Substitutions in a nanobody designed against a nucleotidyl transferase domain

A phenylalanine on a helix stands out among the many acidic residues of this site. It belongs to the target, a polymerase nucleotidyl transferase domain-containing protein from Chromatiaceae. The binder is a nanobody, whose recognition loops are CDR1, CDR2 and CDR3. All structures and binding outcomes here are computed, and none is measured.

Target sequence: MSATLSIDPQQRELLLTLLRQWLPGTAVWAYGSRVNGTARPNSDLDLVAFAPPTRRQLLPAAREALDESNLPFLVDLHGWDELPARFHDNIRSNYVVLQAVGPPELQRQ

Starting nanobody: QVQLQESGGGLVQAGGSLRLSCAASGNRLGGRIKGWYRQAPGKEREFVAAIASYGLTDYADSVKGRFTISRDNAKNTVYLQMNSLKPEDTAVYYCASVSGTYWGQGTQVTVSS

Modelled complex:
Amino acid sequence: MSATLSIDPQQRELLLTLLRQWLPGTAVWAYGSRVNGTARPNSDLDLVAFAPPTRRQLLPAAREALDESNLPFLVDLHGWDELPARFHDNIRSNYVVLQAVGPPELQRQ
Amino acid sequence: QVQLQESGGGLVQAGGSLRLSCAASGNRLGGRIKGWYRQAPGKEREFVAAIASYGLTDYADSVKGRFTISRDNAKNTVYLQMNSLKPEDTAVYYCASVSGTYWGQGTQVTVSS
């Protein structure tokens, strides 16, 4: 259970299933209002994926899968390198890990 | 289909102000992080400003203190207030999703000396 991520347990379960399916092997963090305690029921869910260049083409399909899901809010998924620099500092200060795979170069090489 | 439409460009004297608008259509752009980018003749496109749905903003150093990005979530619109304009601000200004997937057609801003 992530006490700091403001989504229902069934929504979390669906989200994790979609992330595992569409972003396999890719670390994903949540940030923004659903992590900093300011979310409303219809707030966006902000996600960042640490997709190396070889997996970057997965992002559009993952976005589409999340958009077509039964989640009742918009999921705003970005690659880490797509975000402006101040967003990196903001995210590092307050995030929840949704999918925790190590960097590909550090996984069981 | 997702569309971004810029407006508000034009010709203005140095020291003047303009306000650009970016209207987003489509149900999947309302809360997305959006930004403004610009491209001057002969130069690469550069980041100007971005704003998240929860209010976080970022600016290029060259525009800090002069430009302000804002959003009206009810109108699904992002604004760029440009004050104290300089000739070097002359460029085509593009509204885009920060992912780079969706871009507007661009609006010309020309700052005369």

Numbering is sequential along each chain and follows no antibody scheme. At the start, the binder's CDR2 lies against that phenylalanine, target Phe87, while CDR1 presents Arg28 and Arg32 to the target's acids. Each variant makes one substitution in the running best, initially this starting design.

The variant with serine in place of binder Leu56 is compared with the running best, and its predicted binding is far worse. This CDR2 leucine rests against target Arg86, Phe87 and Asn90, whereas the serine variant has no reliable placement on the target. A small polar group probably cannot replace the leucine's hydrophobic surface.

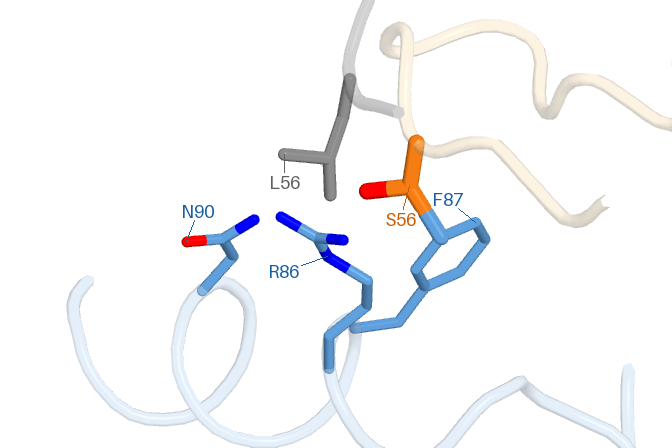
Serine (new, orange) in place of binder Leu56 (old, gray), with target Arg86, Phe87 and Asn90 in blue. In every panel, a dashed line is a polar contact in that particular model; the discussion ignores those that don't recur across predictions.

With glutamine in place of binder Asp58, also in CDR2, the complex is predicted to be much looser. The aspartate touches target Pro84 and Arg86 and hydrogen-bonds to the backbone of Ala85 and Arg86. With glutamine, no convincing complex forms. A short carboxylate suits the exposed backbone NH groups at the start of a helix, and a longer, neutral side chain may fit them poorly.

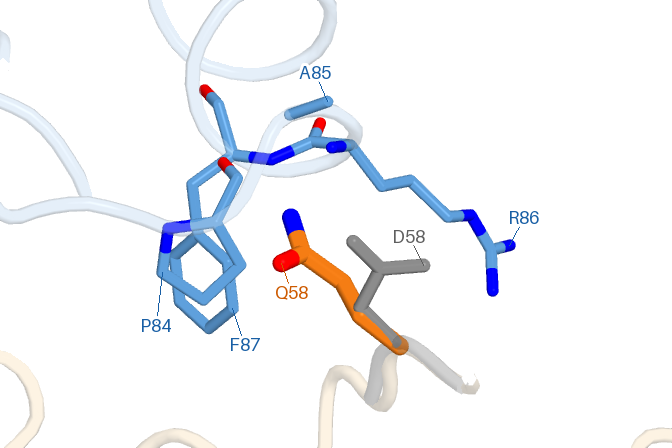
Glutamine in place of binder Asp58, overlaid on the earlier pose, with target Pro84, Ala85, Arg86 and Phe87.

If the binder acquires phenylalanine in place of Tyr54, the complex is expected to be more stable. The CDR2 ring still lies against target Tyr31, Gly32 and Asp46, though the hydrogen bond to target Asn90 goes. The contacts alone do not explain the gain, but that bond may not have repaid the cost of stripping water from the hydroxyl. This variant becomes the running best.

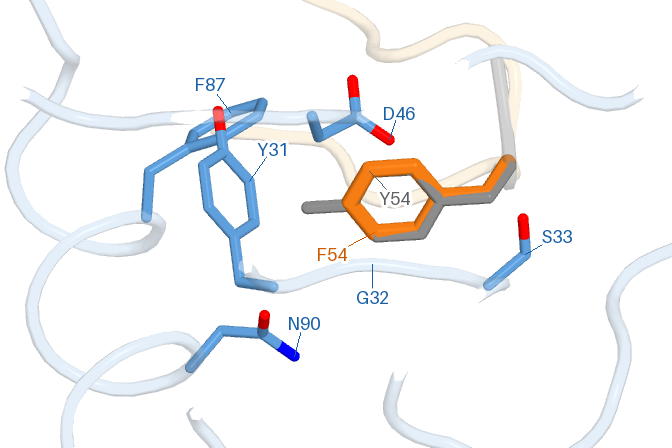
Phenylalanine in place of binder Tyr54, with target Tyr31, Gly32, Asp46 and Asn90.

With arginine in place of binder Leu56, predicted affinity stands far below that of the running best. The leucine's packing against target Arg86, Phe87 and Asn90 gives way to an uncertain pose. Repulsion from target Arg86 could contribute, but since neutral serine also fails, lost hydrophobic packing is the simpler inference.

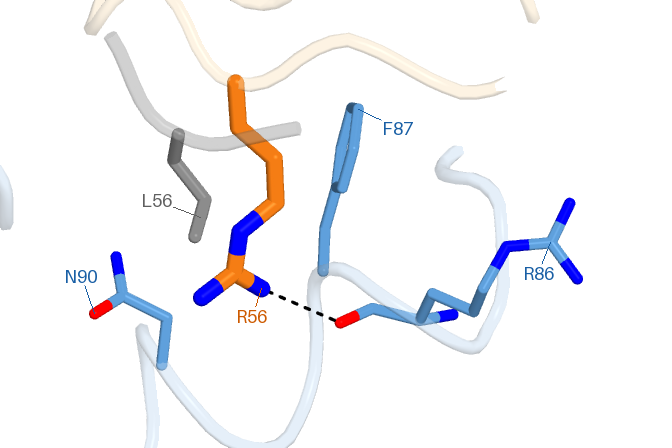
Arginine in place of binder Leu56, with target Arg86, Phe87 and Asn90.

The variant with alanine in place of binder Phe54 is predicted to bind far worse than the running best. The ring that covered target Tyr31, Gly32 and Asp46 is gone, and the binder no longer settles into a clear position. Unlike the hydroxyl, the ring appears to be needed.

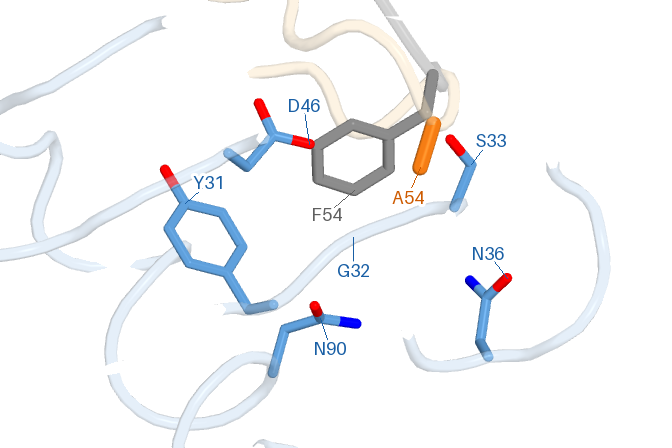
Alanine in place of binder Phe54, with target Tyr31, Gly32 and Asp46.

The binder bearing tyrosine in place of Ala50 forms a much looser complex in the prediction. This CDR2 alanine only grazes target Pro84, and the tyrosine variant cannot be placed with confidence. A light contact need not mean spare room, and the large ring probably crowds the interface.

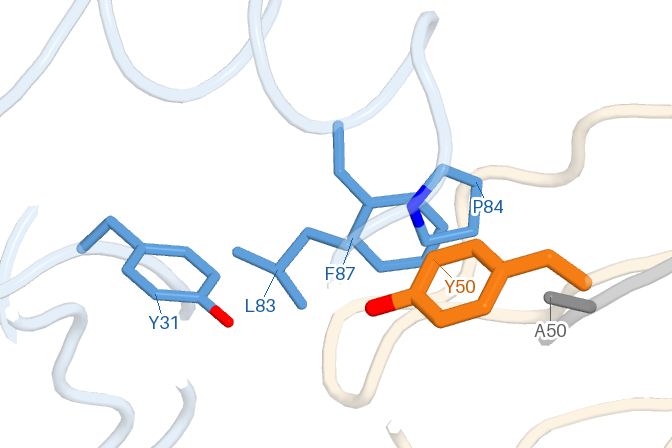
Tyrosine in place of binder Ala50, overlaid on the earlier pose, with target Tyr31, Leu83, Pro84 and Phe87.

Given isoleucine in place of binder Ala52, the complex is expected to be far less stable. The alanine's methyl group, in CDR2, sits directly against target Phe87, while isoleucine yields no dependable pose. Its chemistry suits an aromatic neighbour, so its branched bulk is the likelier problem.

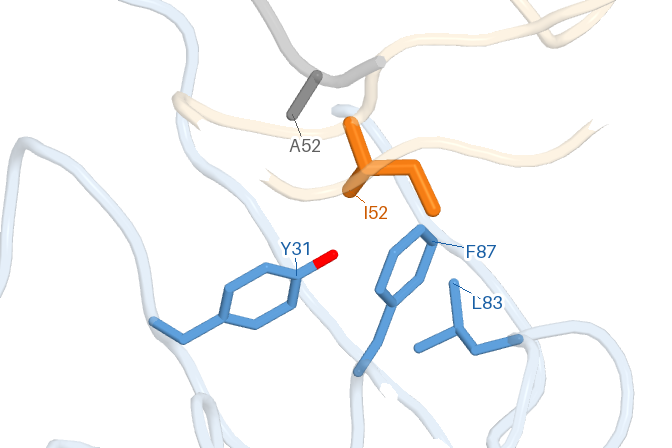
Isoleucine in place of binder Ala52, with target Tyr31, Leu83 and Phe87.

With arginine in place of binder Gly31, computed affinity stands above that of the running best. The CDR1 glycine merely brushes target Asp44, Leu74 and Asp76. Arginine lies along target Asp44, forms a salt bridge with it, and hydrogen-bonds to the backbone of target Asn42. Elsewhere, binder Arg28 loses its salt bridges to target Glu64 and Glu68, and binder Leu56 loses contact with target Arg86. The new contacts apparently outweigh these losses, and Arg31 is carried forward with Phe54.

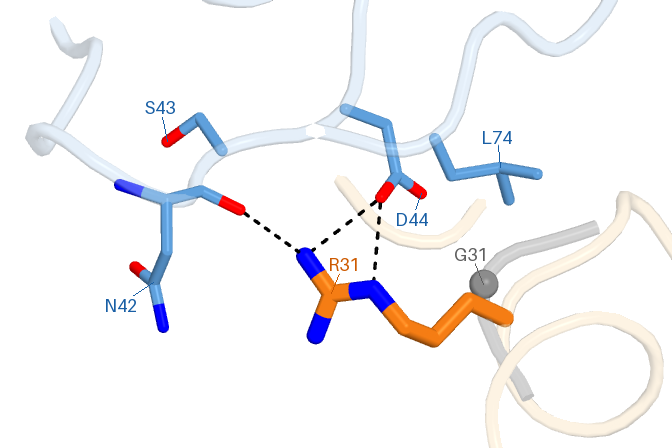
Arginine in place of binder Gly31, with target Asn42, Ser43, Asp44 and Leu74.

The variant with lysine in place of binder Arg31 is weighed against the running best, and its predicted binding is about equivalent. Lysine keeps the backbone hydrogen bond to target Asn42 but loses the packing and salt bridge with target Asp44. A close approach of like charges, binder Arg32 and target Arg63, also disappears, which may offset the loss. The running best keeps arginine.

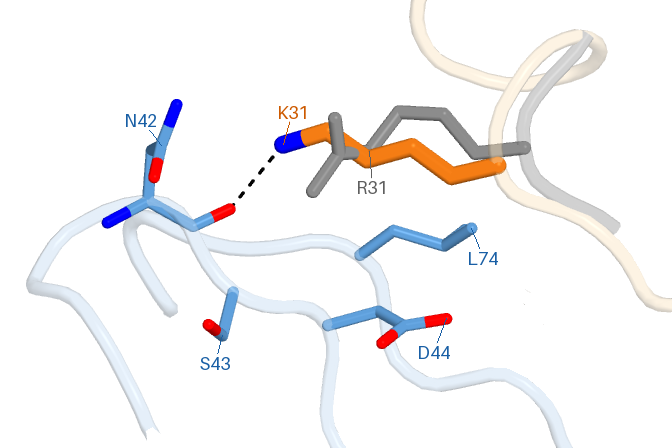
Lysine in place of binder Arg31, with target Asn42, Ser43, Asp44 and Leu74.

With asparagine in place of binder Arg31, the modelled complex is looser. The bonds to target Asn42 and Asp44 give way to faint contact with Asp44 and Asp76, and binder Ser53 loses its own hydrogen bond to target Asp44. Together with glycine and lysine, this suggests that the position favors length and positive charge.

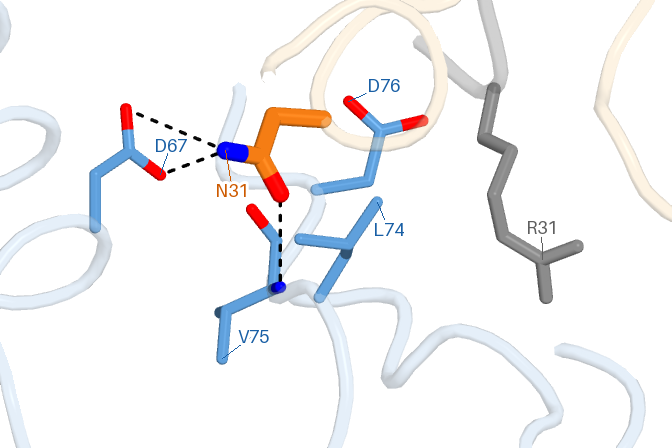
Asparagine in place of binder Arg31, the old binder overlaid on the new pose, with target Asp67, Leu74, Val75 and Asp76.

If the binder takes leucine in place of Phe54, the complex is predicted to be far less stable. No trustworthy pose replaces the ring's fit against target Tyr31, Gly32 and Asp46. Hydrophobicity alone seems insufficient, perhaps because a flat ring lies over a glycine's exposed backbone better than a branched chain does.

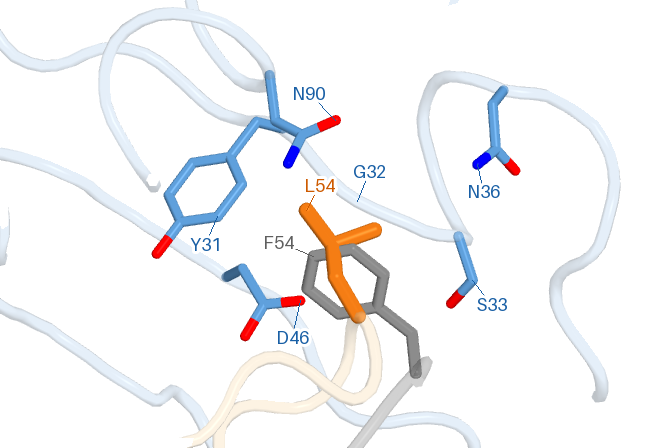
Leucine in place of binder Phe54, with target Tyr31, Gly32 and Asp46.

With alanine in place of binder Ile33, predicted affinity stands above that of the running best. This CDR1 position gives up packing against target His78 and Phe87 but keeps its backbone hydrogen bond to target Asp76. Binder Arg32 gains a hydrogen bond to the backbone of target Val75, while binder Ser53 now rests against target Asp44 and moves its hydrogen bond from there to Asp46. The smaller side chain may let both loops seat better. Ala33 joins Arg31 and Phe54 in the running best.

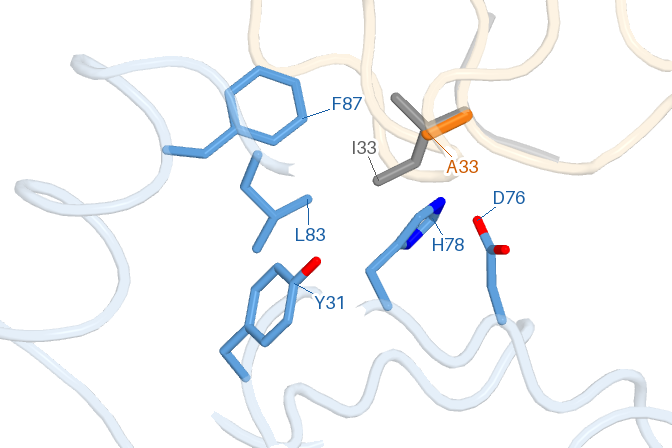
Alanine in place of binder Ile33, with target Asp76, His78 and Phe87.

The variant with glutamate in place of binder Val98 is judged far worse in predicted binding. The valine, in CDR3, nestles against target His78 and Leu83, while the glutamate variant has no well-defined pose. Burying a charge on this partly nonpolar patch, near target Asp76 and Glu82, is probably costly.

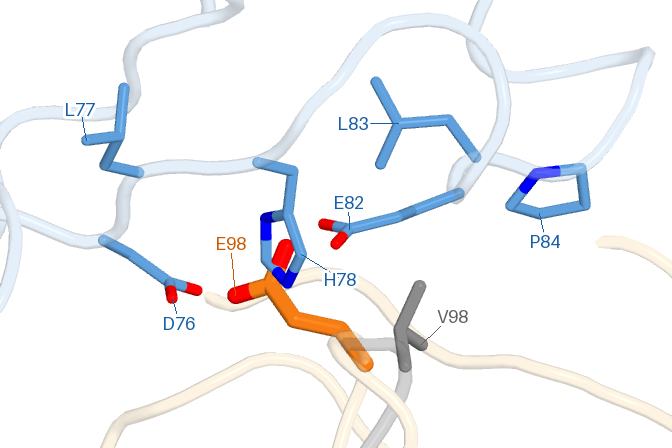
Glutamate in place of binder Val98, overlaid on the earlier pose, with target Asp76, His78, Glu82 and Leu83.

The binder bearing isoleucine in place of Arg32 is expected to form a looser complex. The arginine makes salt bridges with target Asp67 and Asp76, touches Leu74 and hydrogen-bonds to the Val75 backbone. Isoleucine retains only packing against target Asp76. Binder Arg28 picks up a salt bridge to target Asp67, but this seems too little to replace a charge serving both acids.

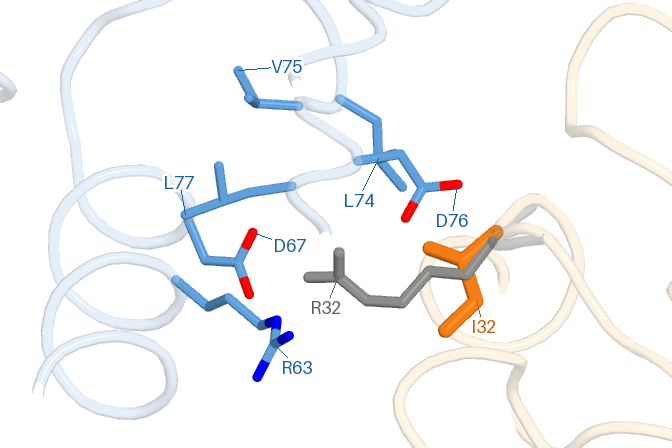
Isoleucine in place of binder Arg32, with target Asp67, Leu74, Val75 and Asp76.

Given glutamate in place of binder Asp58, the computed complex is far less stable. Glutamate keeps the packing against target Pro84 and Arg86 and the hydrogen bonds to the Ala85 and Arg86 backbone, so the contacts do not explain the drop. Both glutamate and glutamine are one carbon longer than aspartate, which suggests that length matters even when charge is preserved.

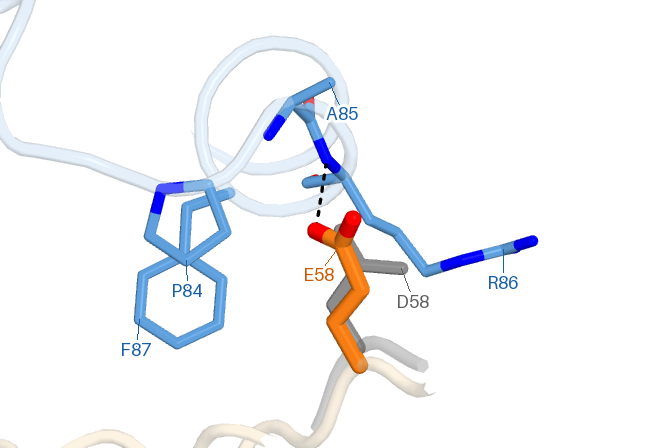
Glutamate in place of binder Asp58, with target Pro84, Ala85, Arg86 and Phe87.

With aspartate in place of binder Ala52, predicted affinity falls far below that of the running best. Aspartate still touches target Phe87, but a carboxylate is probably too large and too polar for that spot. Nearby, binder Arg28 gains a salt bridge to target Asp67, binder Arg31 replaces Arg32 against target Leu74, and binder Ser53 loses its packing against target Asp44.

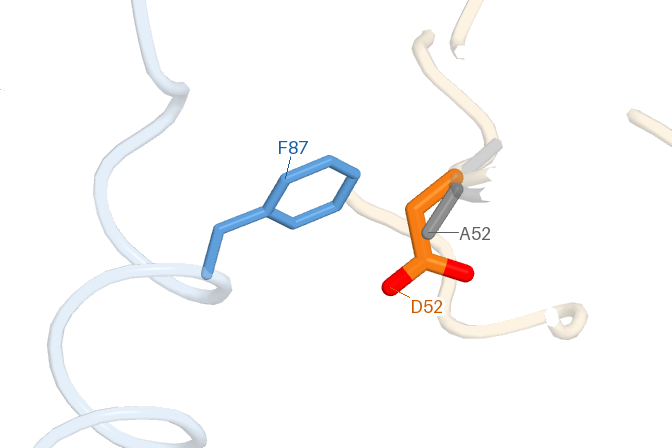
Aspartate in place of binder Ala52, with target Phe87.

The variant with glycine in place of binder Asn27 is predicted to bind about as well as the running best. Neither residue makes lasting contact with the target from this CDR1 position, which plausibly explains the tie. Asn27 stays.

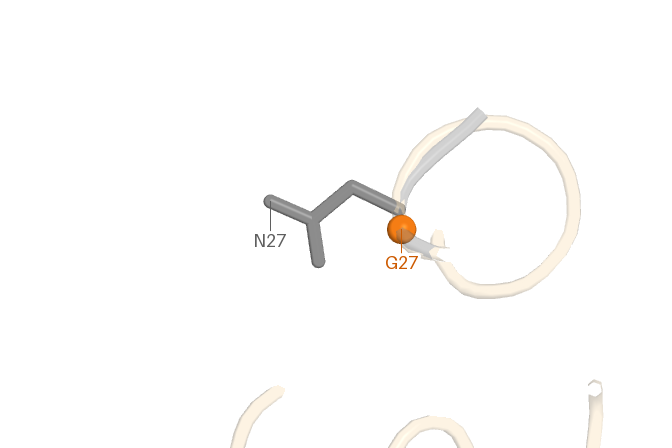
Glycine in place of binder Asn27, with no target residue near enough to draw.

With phenylalanine in place of binder Ala52, the modelled complex is much looser. The methyl contact with target Phe87 gives way to an unresolved binding position. As with isoleucine and aspartate, the likely lesson is that there is little room here beyond a methyl group.

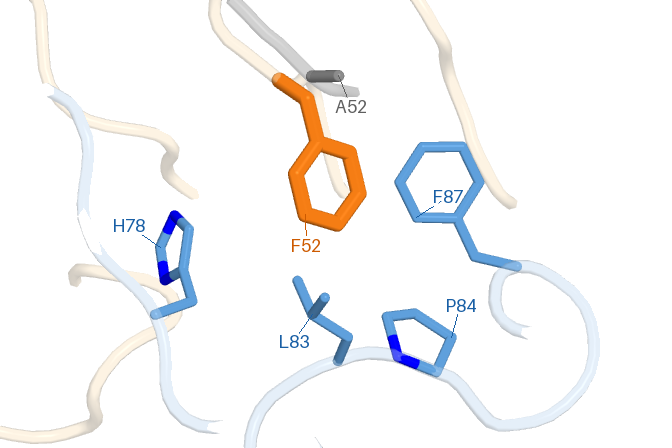
Phenylalanine in place of binder Ala52, with target His78, Leu83, Pro84 and Phe87.

The best design overall carries arginine in place of Gly31, alanine in place of Ile33 and phenylalanine in place of Tyr54. It is predicted to bind far better than the starting nanobody, with a confidently modelled interface.

Final nanobody: QVQLQESGGGLVQAGGSLRLSCAASGNRLGRRAKGWYRQAPGKEREFVAAIASFGLTDYADSVKGRFTISRDNAKNTVYLQMNSLKPEDTAVYYCASVSGTYWGQGTQVTVSS

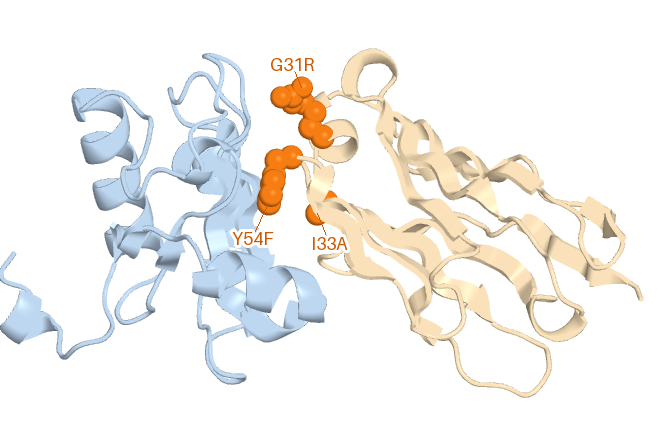
The whole final complex, with the target pale blue, the binder pale orange and the side chains that differ from the start as orange spheres.

The predictions favor a binder that meets the target's acids with long, positive side chains in CDR1. Binder Arg32 pairs with target Asp67 and Asp76, and arginine or lysine at binder position 31 reaches the target loop at Asn42. At binder position 33, the backbone supplies the bond to target Asp76, and alanine is favored over isoleucine.

In CDR2, the predictions favor a precise fit: phenylalanine at position 54 over target Tyr31 and Gly32, alanine at 52 and leucine at 56 against target Phe87, and aspartate at 58 on the backbone of target Ala85 and Arg86. In CDR3, nonpolar Val98 suits target His78 and Leu83. On the binder, the predictions argue against adding bulk at 50 or 52, removing the ring at 54, lengthening 58, putting polar or charged groups at 56 or an acid at 98, and giving up the positive charge at 31 or 32.